Mutating a nanobody against a biotin carboxyl carrier protein

The target is the biotin carboxyl carrier protein subunit of acetyl-CoA carboxylase from Bacteroidota.

Target sequence: MATLGIGAGAGAVVPELKAPMPGMVLNLLVEPGQEVAKGDPVIVLEAMKMENVIKAPGDARVKALNVATGTAVEKGHLLITFEAR

Starting nanobody sequence: QVQLVESGGGLVQPGGSLRLSCAASGSISSIYIMGWYRQAPGKQRELVAHIHSRGRTNYADSVKGRFTISRDNAKNTVYLQMNSLKPEDTAVYYCNEKSYPDSSDYYYSPIVYNSWGQGTQVTVSS

A model of the two together, with the target as the first chain:
């Protein structure tokens, strides 16, 4: 049985952004359908009493926001799903 | 290193309108959010509205439907259109920005800069 999607994609996109640290989501800076470039601010996490801007890992379009304001996350928690622009 | 200059305050009767402006200058490339707070005498400063660098807006419940925040990126200016003003809206309105340093870490940056304007008085009185 063939695995779907192997070798089928045109242009690679980083498909997911995961939390780089534990914290609480303070702000969602993007919406589904919005285009981003690598390094663009997308989420603010509060960690250790500091606000941290979390940046897009690559050029993409936002497919889904997998968290809401007030969500507590651990490192590796899924934040955003992306698709090709 | 961001300087903020507010304008547009004044005296207006209930039901009236005002438009506040906040022009940003200086090191503006990493501004993540700009917005408006207000403080009435004897009260704590409260958020009114803010607009993110990516265009998303947020409003205090007390002003939803009456106030609109917008941005003119060419002029680095944020506006607050205030309609259907009430005596409860009387306050000093402050423009605020938060920004982060340009960083070699492309994954995240701490927000360490927080600048305020000097404020503009809005008075809603018959």
């Amino acid at each position: 049985m063939a695995t779907l999607g192997i070798g089928a994609g045109a242009g690679a996109v980083v498909p997911e952004l995961k939390a780089p640290m534990p914290g609480m989501v303070l702000n969602l800076l993007v919406e589904p359908g919005q285009e981003v470039a690598k390094g663009d601010p997308v989420i603010v996490l509060e960690a250790m009493k500091m606000e941290n801007v979390i940046k897009a890992p690559g050029d993409a379009r936002v497919k889904a926001l997998n968290v809401a304001t007030g969500t507590a996350v651990e490192k590796g928690h899924l934040l955003i799903t992306f698709e090709a622009r | 290193q961001v300087q903020l200059v507010e304008s547009g305050g004044g005296l207006v009767q209930p039901g009236g309108s005002l438009r506040l402006s906040c022009a940003a200058s200086g090191s503006i490339s990493s501004i993540y959010i700009m917005g408006w707070y207000r403080q009435a005498p004897g009260k704590q400063r409260e958020l009114v509205a803010h607009i993110h660098s990516r265009g998303r807006t947020n409003y205090a419940d007390s002003v939803k439907g009456r106030f609109t925040i917008s941005r003119d990126n060419a002029k680095n200016t944020v506006y607050l259109q205030m309609n259907s003003l009430k005596p409860e809206d009387t306050a000093v309105y402050y423009c605020n920005e938060k920004s982060y340093p340009d960083s070699s870490d492309y994954y995240y940056s701490p927000i360490v800069y927080n600048s305020w304007g000097q404020g503009t008085q809005v008075t809603v009185s018959s």

All structures and effects on binding described here come from computational prediction, not from experiments at the bench.

Round 1 is Ile28Thr, in the binder's CDR1 (numbering is sequential along each chain). The modelled interface deteriorates relative to the starting design, which serves as the reference until something beats it. Ile28 has no stable contact with the target, yet the threonine variant cannot be placed reliably, so the contacts don't explain the result.

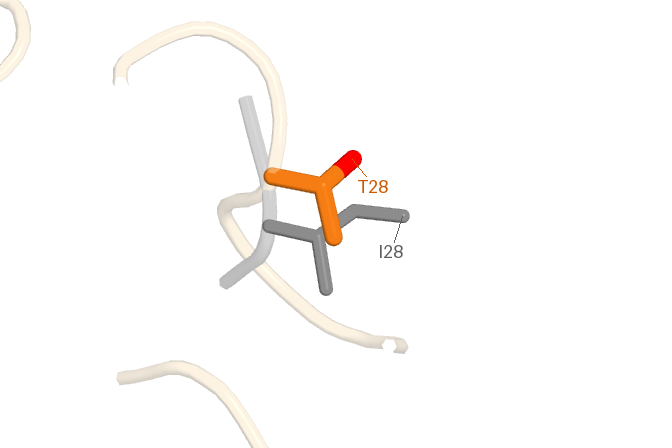
Binder mutation Ile28Thr, with the old side chain gray and the new one orange; target residues, blue in close-ups, are too distant to appear here. These views use one predicted model apiece and draw its polar contacts as dashes; some don't hold up in repeat predictions, and the text doesn't count them.

Round 2 tries Tyr107Phe in CDR3, and the modelled interface holds level. Both residues make a backbone-to-backbone hydrogen bond with target Lys55, which needs no side-chain hydroxyl. Some contacts disappear elsewhere, including binder Ile111 against target Val44, at no clear cost. The reference keeps its tyrosine.

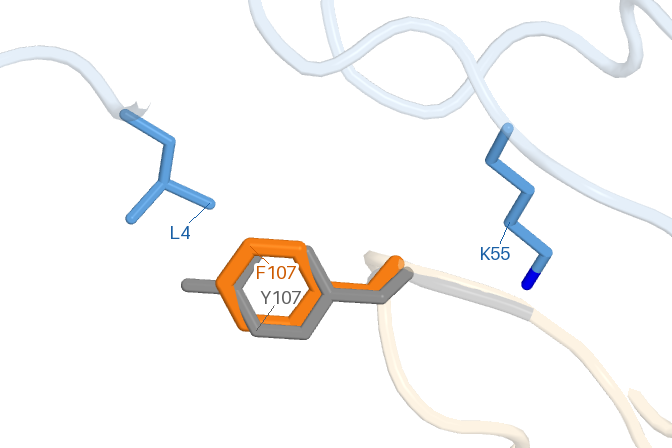
Tyr107Phe, shown with target Leu4 and Lys55.

In round 3, Tyr107Trp leaves the modelled interface much as it is. The larger ring adds packing against target Leu17, Pro20 and Ile54, and the backbone bond to Lys55 survives. Touching more surface does not automatically make a better design, and the mutation is not kept.

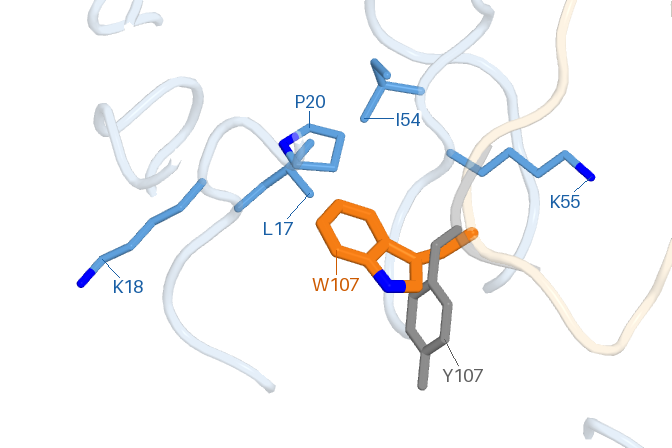
Tyr107Trp beside target Leu17, Lys18, Pro20, Ile54 and Lys55.

Round 4 combines Arg54Lys in CDR2 with Tyr100Glu in CDR3. The modelled interface deteriorates, and no dependable binding mode emerges. In the reference, Arg54 forms a salt bridge with target Asp40, lies against Leu29 and hydrogen bonds to the backbone of Glu35, while binder Tyr100 covers target Val53. Lysine offers fewer hydrogen bonds than arginine, and glutamate brings a charge to a hydrophobic contact. Either or both could be responsible.

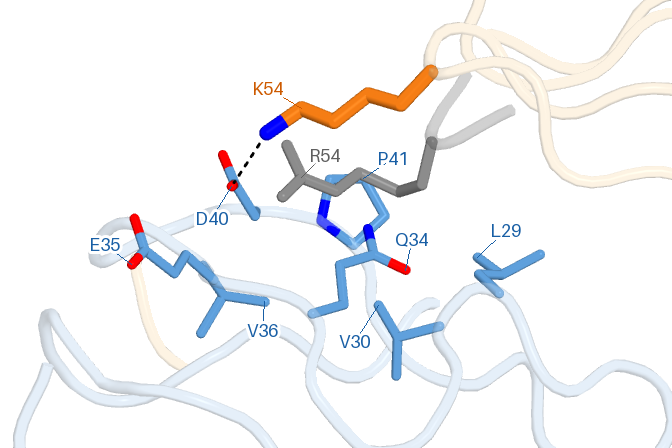
Arg54Lys, with target residues including Leu29, Gln34, Glu35 and Asp40.

With Tyr108Gly in round 5, the modelled interface deteriorates. This CDR3 tyrosine rests on a hydrophobic patch formed by target Pro20, Met21 and Ile54. Glycine removes the ring and makes the backbone more flexible, which may be why the nanobody's placement becomes uncertain.

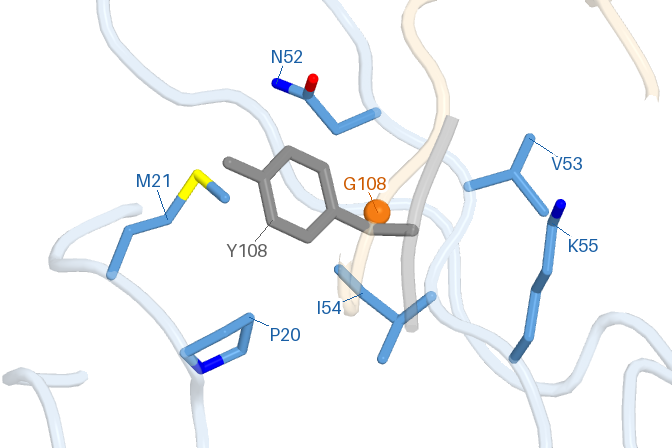
Tyr108Gly, facing target Pro20, Met21 and Asn52 through Lys55.

Round 6, Tyr106Phe, makes no real difference to the modelled interface. The tyrosine only grazes target Gly39 and Lys55, and phenylalanine just brushes Lys55. The hydroxyl seems to contribute little, and the reference is unchanged.

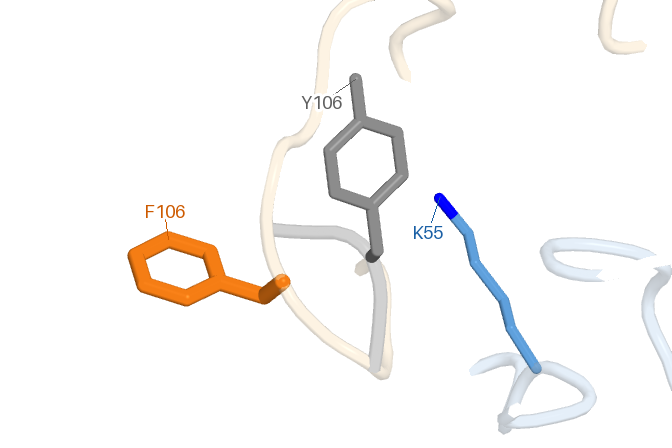
Tyr106Phe near target Lys55.

Round 7 introduces Ser109Phe, and the modelled interface deteriorates sharply. Binder Ser109 pairs its backbone with that of target Val53, on a beta strand, and also hydrogen bonds to target Lys55. The mutant has no credible docked position. Phenylalanine lacks the hydroxyl and is probably too bulky for a spot where the two backbones run so close.

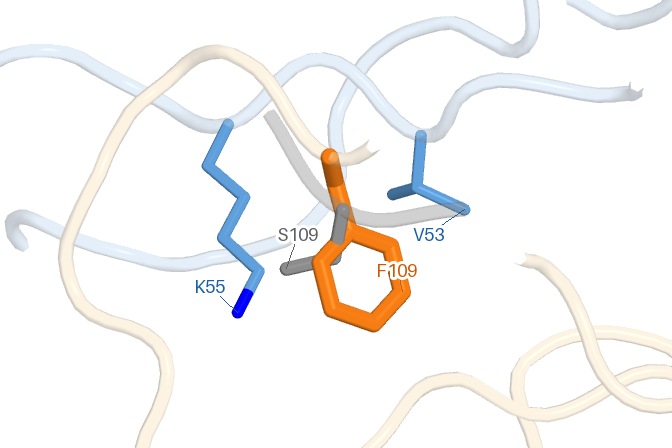
Ser109Phe alongside target Val53 and Lys55.

The mutation in round 8 is Pro110Leu, under which the modelled interface deteriorates. Pro110 only skims target Met50, Glu51 and Asn52, but with leucine the complex is no longer well defined. The proline sits between binder Ser109 and Ile111, both backbone-bonded to the target strand, so its rigidity may hold them in register.

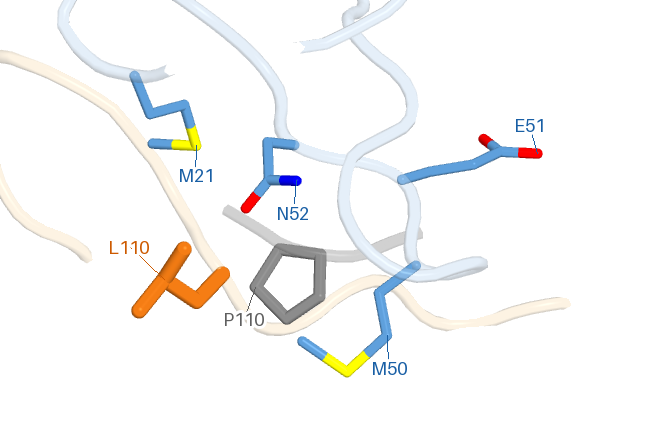
Pro110Leu with target Met21, Met50, Glu51 and Asn52.

Round 9 tests Pro110Trp. Again the modelled interface deteriorates, leaving no trustworthy arrangement to inspect. Neither an aliphatic nor an aromatic replacement works in this lightly contacting position, which fits a need for proline's backbone geometry, although a lack of room would also explain both.

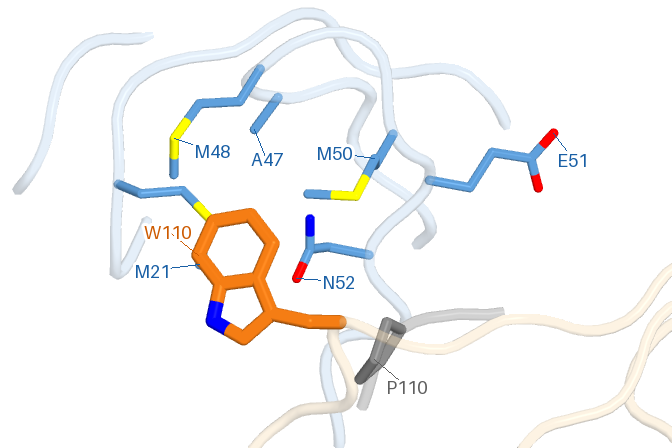
Pro110Trp with target Met21, Ala47, Met48 and Met50 through Asn52.

Round 10 pairs Tyr106Phe with Ser109Thr, and the modelled interface deteriorates. The nanobody's position is too uncertain to assign new contacts. Since Tyr106Phe alone is neutral, suspicion falls on Ser109Thr. Threonine keeps a hydroxyl, but its extra methyl may crowd the close approach to target Val53 and Lys55.

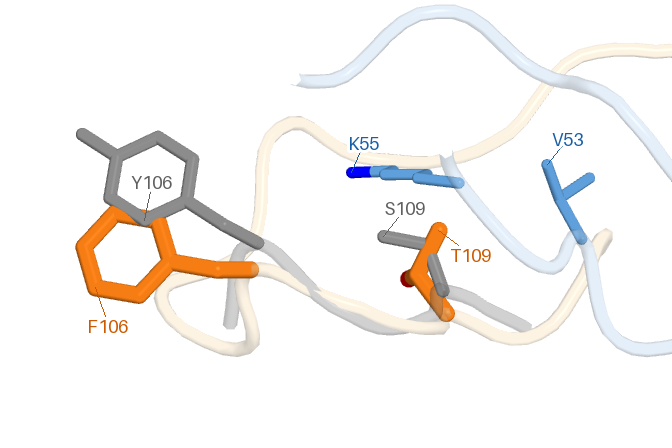
Ser109Thr and Tyr106Phe, shown with target Val53 and Lys55.

In round 11, Asp105Gln in CDR3 improves the modelled interface. Asp105 makes a backbone hydrogen bond to target Lys55, whereas Gln105 has no persistent target contact, so direct contacts don't account for the gain. Removing the negative charge might change the loop's preferred shape. This design becomes the reference.

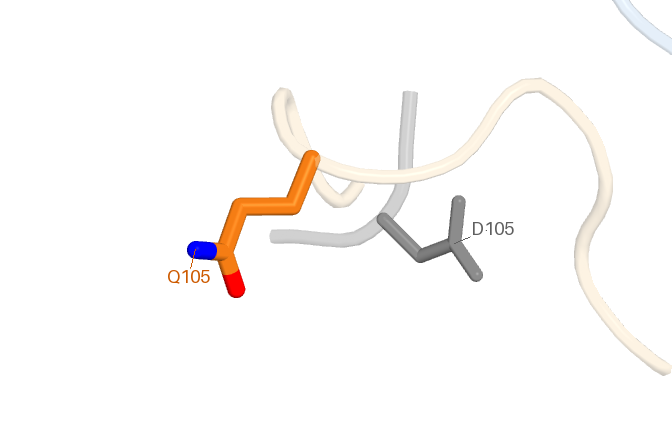
Asp105Gln, with no target residue near enough to draw.

Round 12 makes Tyr100Trp, and the modelled interface improves. In the current reference, the tyrosine lies against target Val53 and Lys55; tryptophan instead spans Val53 and Pro41, a nonpolar surface that plausibly suits its broader ring. The nanobody also shifts. Binder Ile33 and His52 now meet target Pro41, and binder His50 reaches target Leu29. In exchange, binder Tyr32 and His52 give up hydrogen bonds to target Asn27, and Tyr32 leaves target Val44. Trp100 is carried forward.

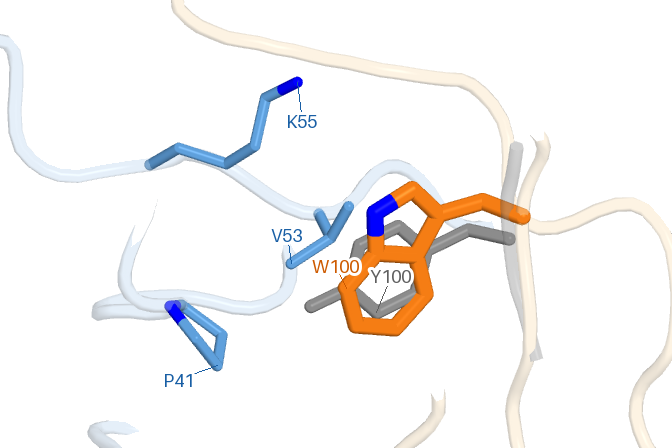
Tyr100Trp beside target Pro41, Val53 and Lys55.

Pro101Asp follows in round 13, where the modelled interface deteriorates. Neither residue holds a contact with the target, but the nanobody moves and largely undoes the previous rearrangement. Binder Tyr32 returns to target Asn27 and Val44 and lies against Leu29, while the new contacts of binder Ile33, His50 and His52 vanish. In this background, proline may help maintain the orientation that came with Trp100.

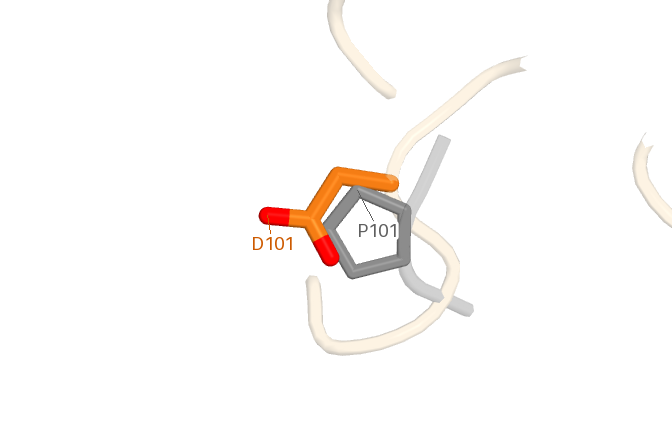
Pro101Asp, with no target residue within drawing distance.

Round 14 brings Ile31Glu in CDR1 together with His52Asn in CDR2. The modelled interface improves, and both join the reference. Binder position 31 has no lasting target contact before or after, and binder Asn52 sits against target Pro41 just as the histidine does. The contacts offer no explanation, and neither mutation can be credited separately.

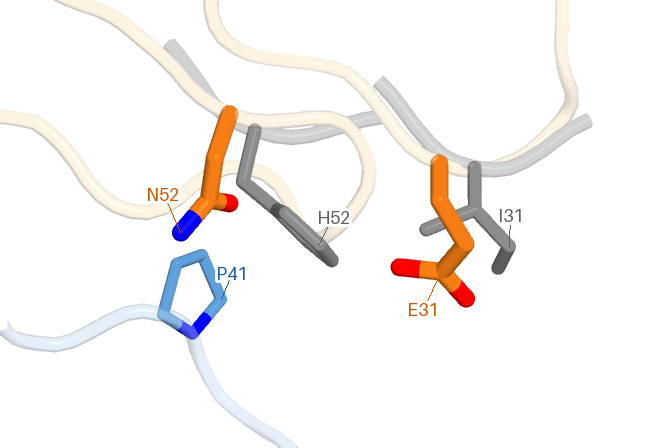
His52Asn and Ile31Glu, shown with target Pro41.

Round 15 is Tyr108Ser, and the modelled interface deteriorates severely. Serine hardly reaches target Pro20, Met21 and Ile54, where the tyrosine is seated, and neighbouring binder Tyr107 loses the packing it has by now against Pro20 and Ile54. Together with the glycine result, this suggests that the patch needs a large side chain to cover it, and that a hydroxyl alone is no substitute.

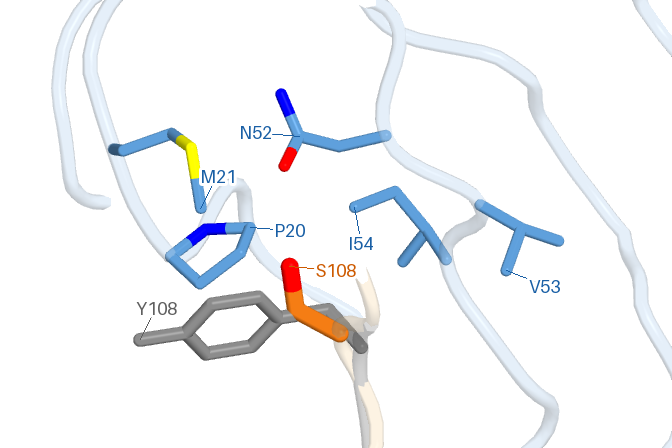
Tyr108Ser, facing target Pro20, Met21, Asn52, Val53 and Ile54.

With Asn58Gly in round 16, the modelled interface improves. This CDR2 asparagine touches target Leu29 and hydrogen bonds to target Glu31. Glycine keeps neither contact, and binder Tyr107 also comes away from target Leu17 and Ile54. Those losses don't explain a gain, though glycine might relieve crowding or backbone strain. Gly58 enters the reference.

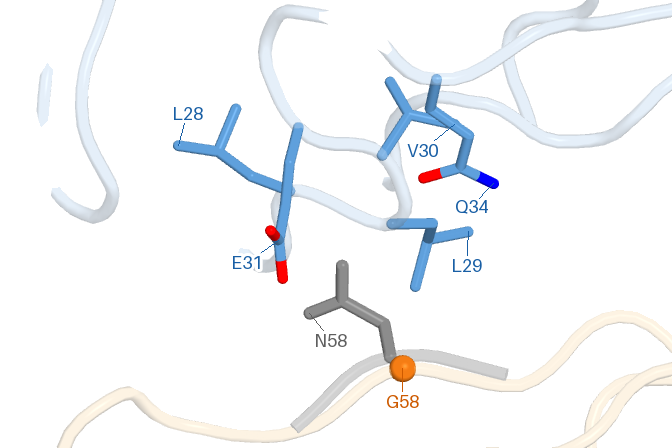
Asn58Gly near target Leu28, Leu29, Val30, Glu31 and Gln34.

Round 17 applies Pro101Asp to this updated reference, and the modelled interface stays about the same. Position 101 still makes no stable contact, but binder Asp102 gains a salt bridge to target Lys55 and binder Tyr107 regains target Leu17. The mutation is not adopted. Its earlier penalty apparently depends on the background, which now differs at binder positions 31, 52 and 58.

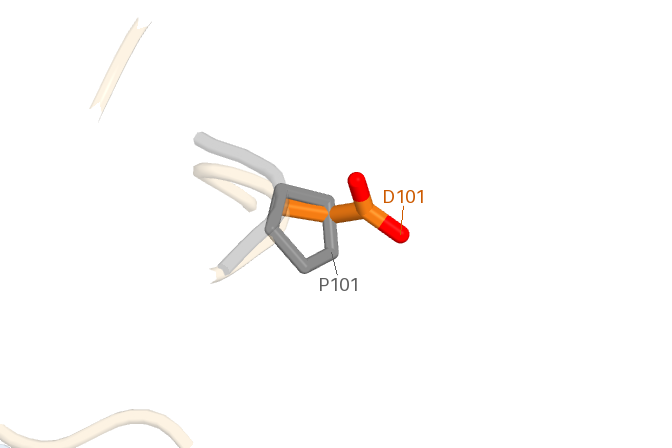
Pro101Asp, with no target residue close enough to show.

Round 18 revisits Ile28Thr, with no appreciable change in the modelled interface. Neither side chain engages the target steadily, and the reference keeps isoleucine. The contrast with round 1 suggests that the accumulated mutations make the design more tolerant at this position.

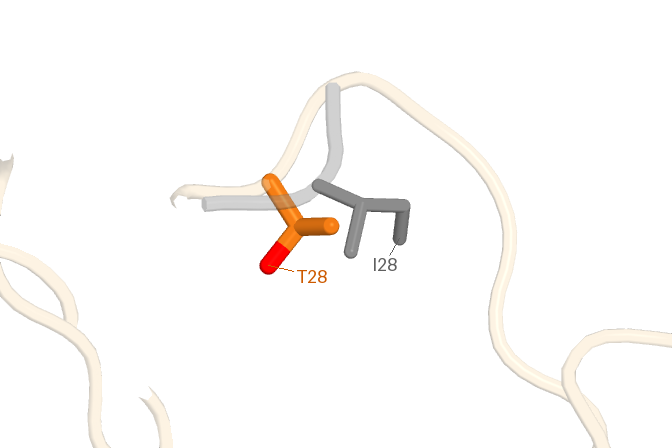
Ile28Thr, without any target residue in drawing range.

The best design is the reference from round 16, carrying Ile31Glu, His52Asn, Asn58Gly, Tyr100Trp and Asp105Gln. Its modelled interface is greatly improved over the start and is predicted with confidence.

Final nanobody sequence: QVQLVESGGGLVQPGGSLRLSCAASGSISSEYIMGWYRQAPGKQRELVAHINSRGRTGYADSVKGRFTISRDNAKNTVYLQMNSLKPEDTAVYYCNEKSWPDSSQYYYSPIVYNSWGQGTQVTVSS

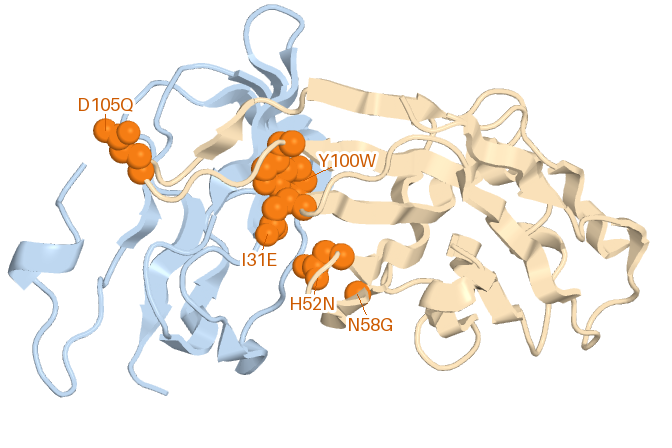
The whole final complex, with the target pale blue, the binder pale orange and the side chains that differ from the start as orange spheres.

For this target, the predictions favor a CDR3 that runs along the strand from Glu51 to Lys55, with binder Tyr107, Ser109 and Ile111 bonding backbone to backbone with target Lys55, Val53 and Glu51, respectively. Within that stretch of the binder, they favor a large aromatic at 108 over target Pro20, Met21 and Ile54, a small serine at 109 and proline at 110. Positions 106 and 107 accept the other aromatics tried. At binder position 100, tryptophan is preferred to tyrosine and covers target Pro41 and Val53.

Around this core, the favored design meets the target's acidic residues with positive charges: binder Arg54 and Arg56 pair with target Asp40, binder Lys64 with target Glu31, and binder Lys98 with target Glu51, although none of these pairs is tested in isolation. Binder Ile33 and Asn52 rest on target Pro41, and the binder's framework residues Tyr37 and Leu47 meet target Asn27. The predictions also prefer glycine at binder position 58 and glutamine at 105, even though neither makes a steady contact.

What they disfavor in the binder is shrinking Tyr108, enlarging Ser109, putting a bulky residue in place of Pro110, and combining Arg54Lys with Tyr100Glu. Ile28 and Pro101 are best left alone too, since the replacements tried are neutral in one background and predicted to be harmful in another.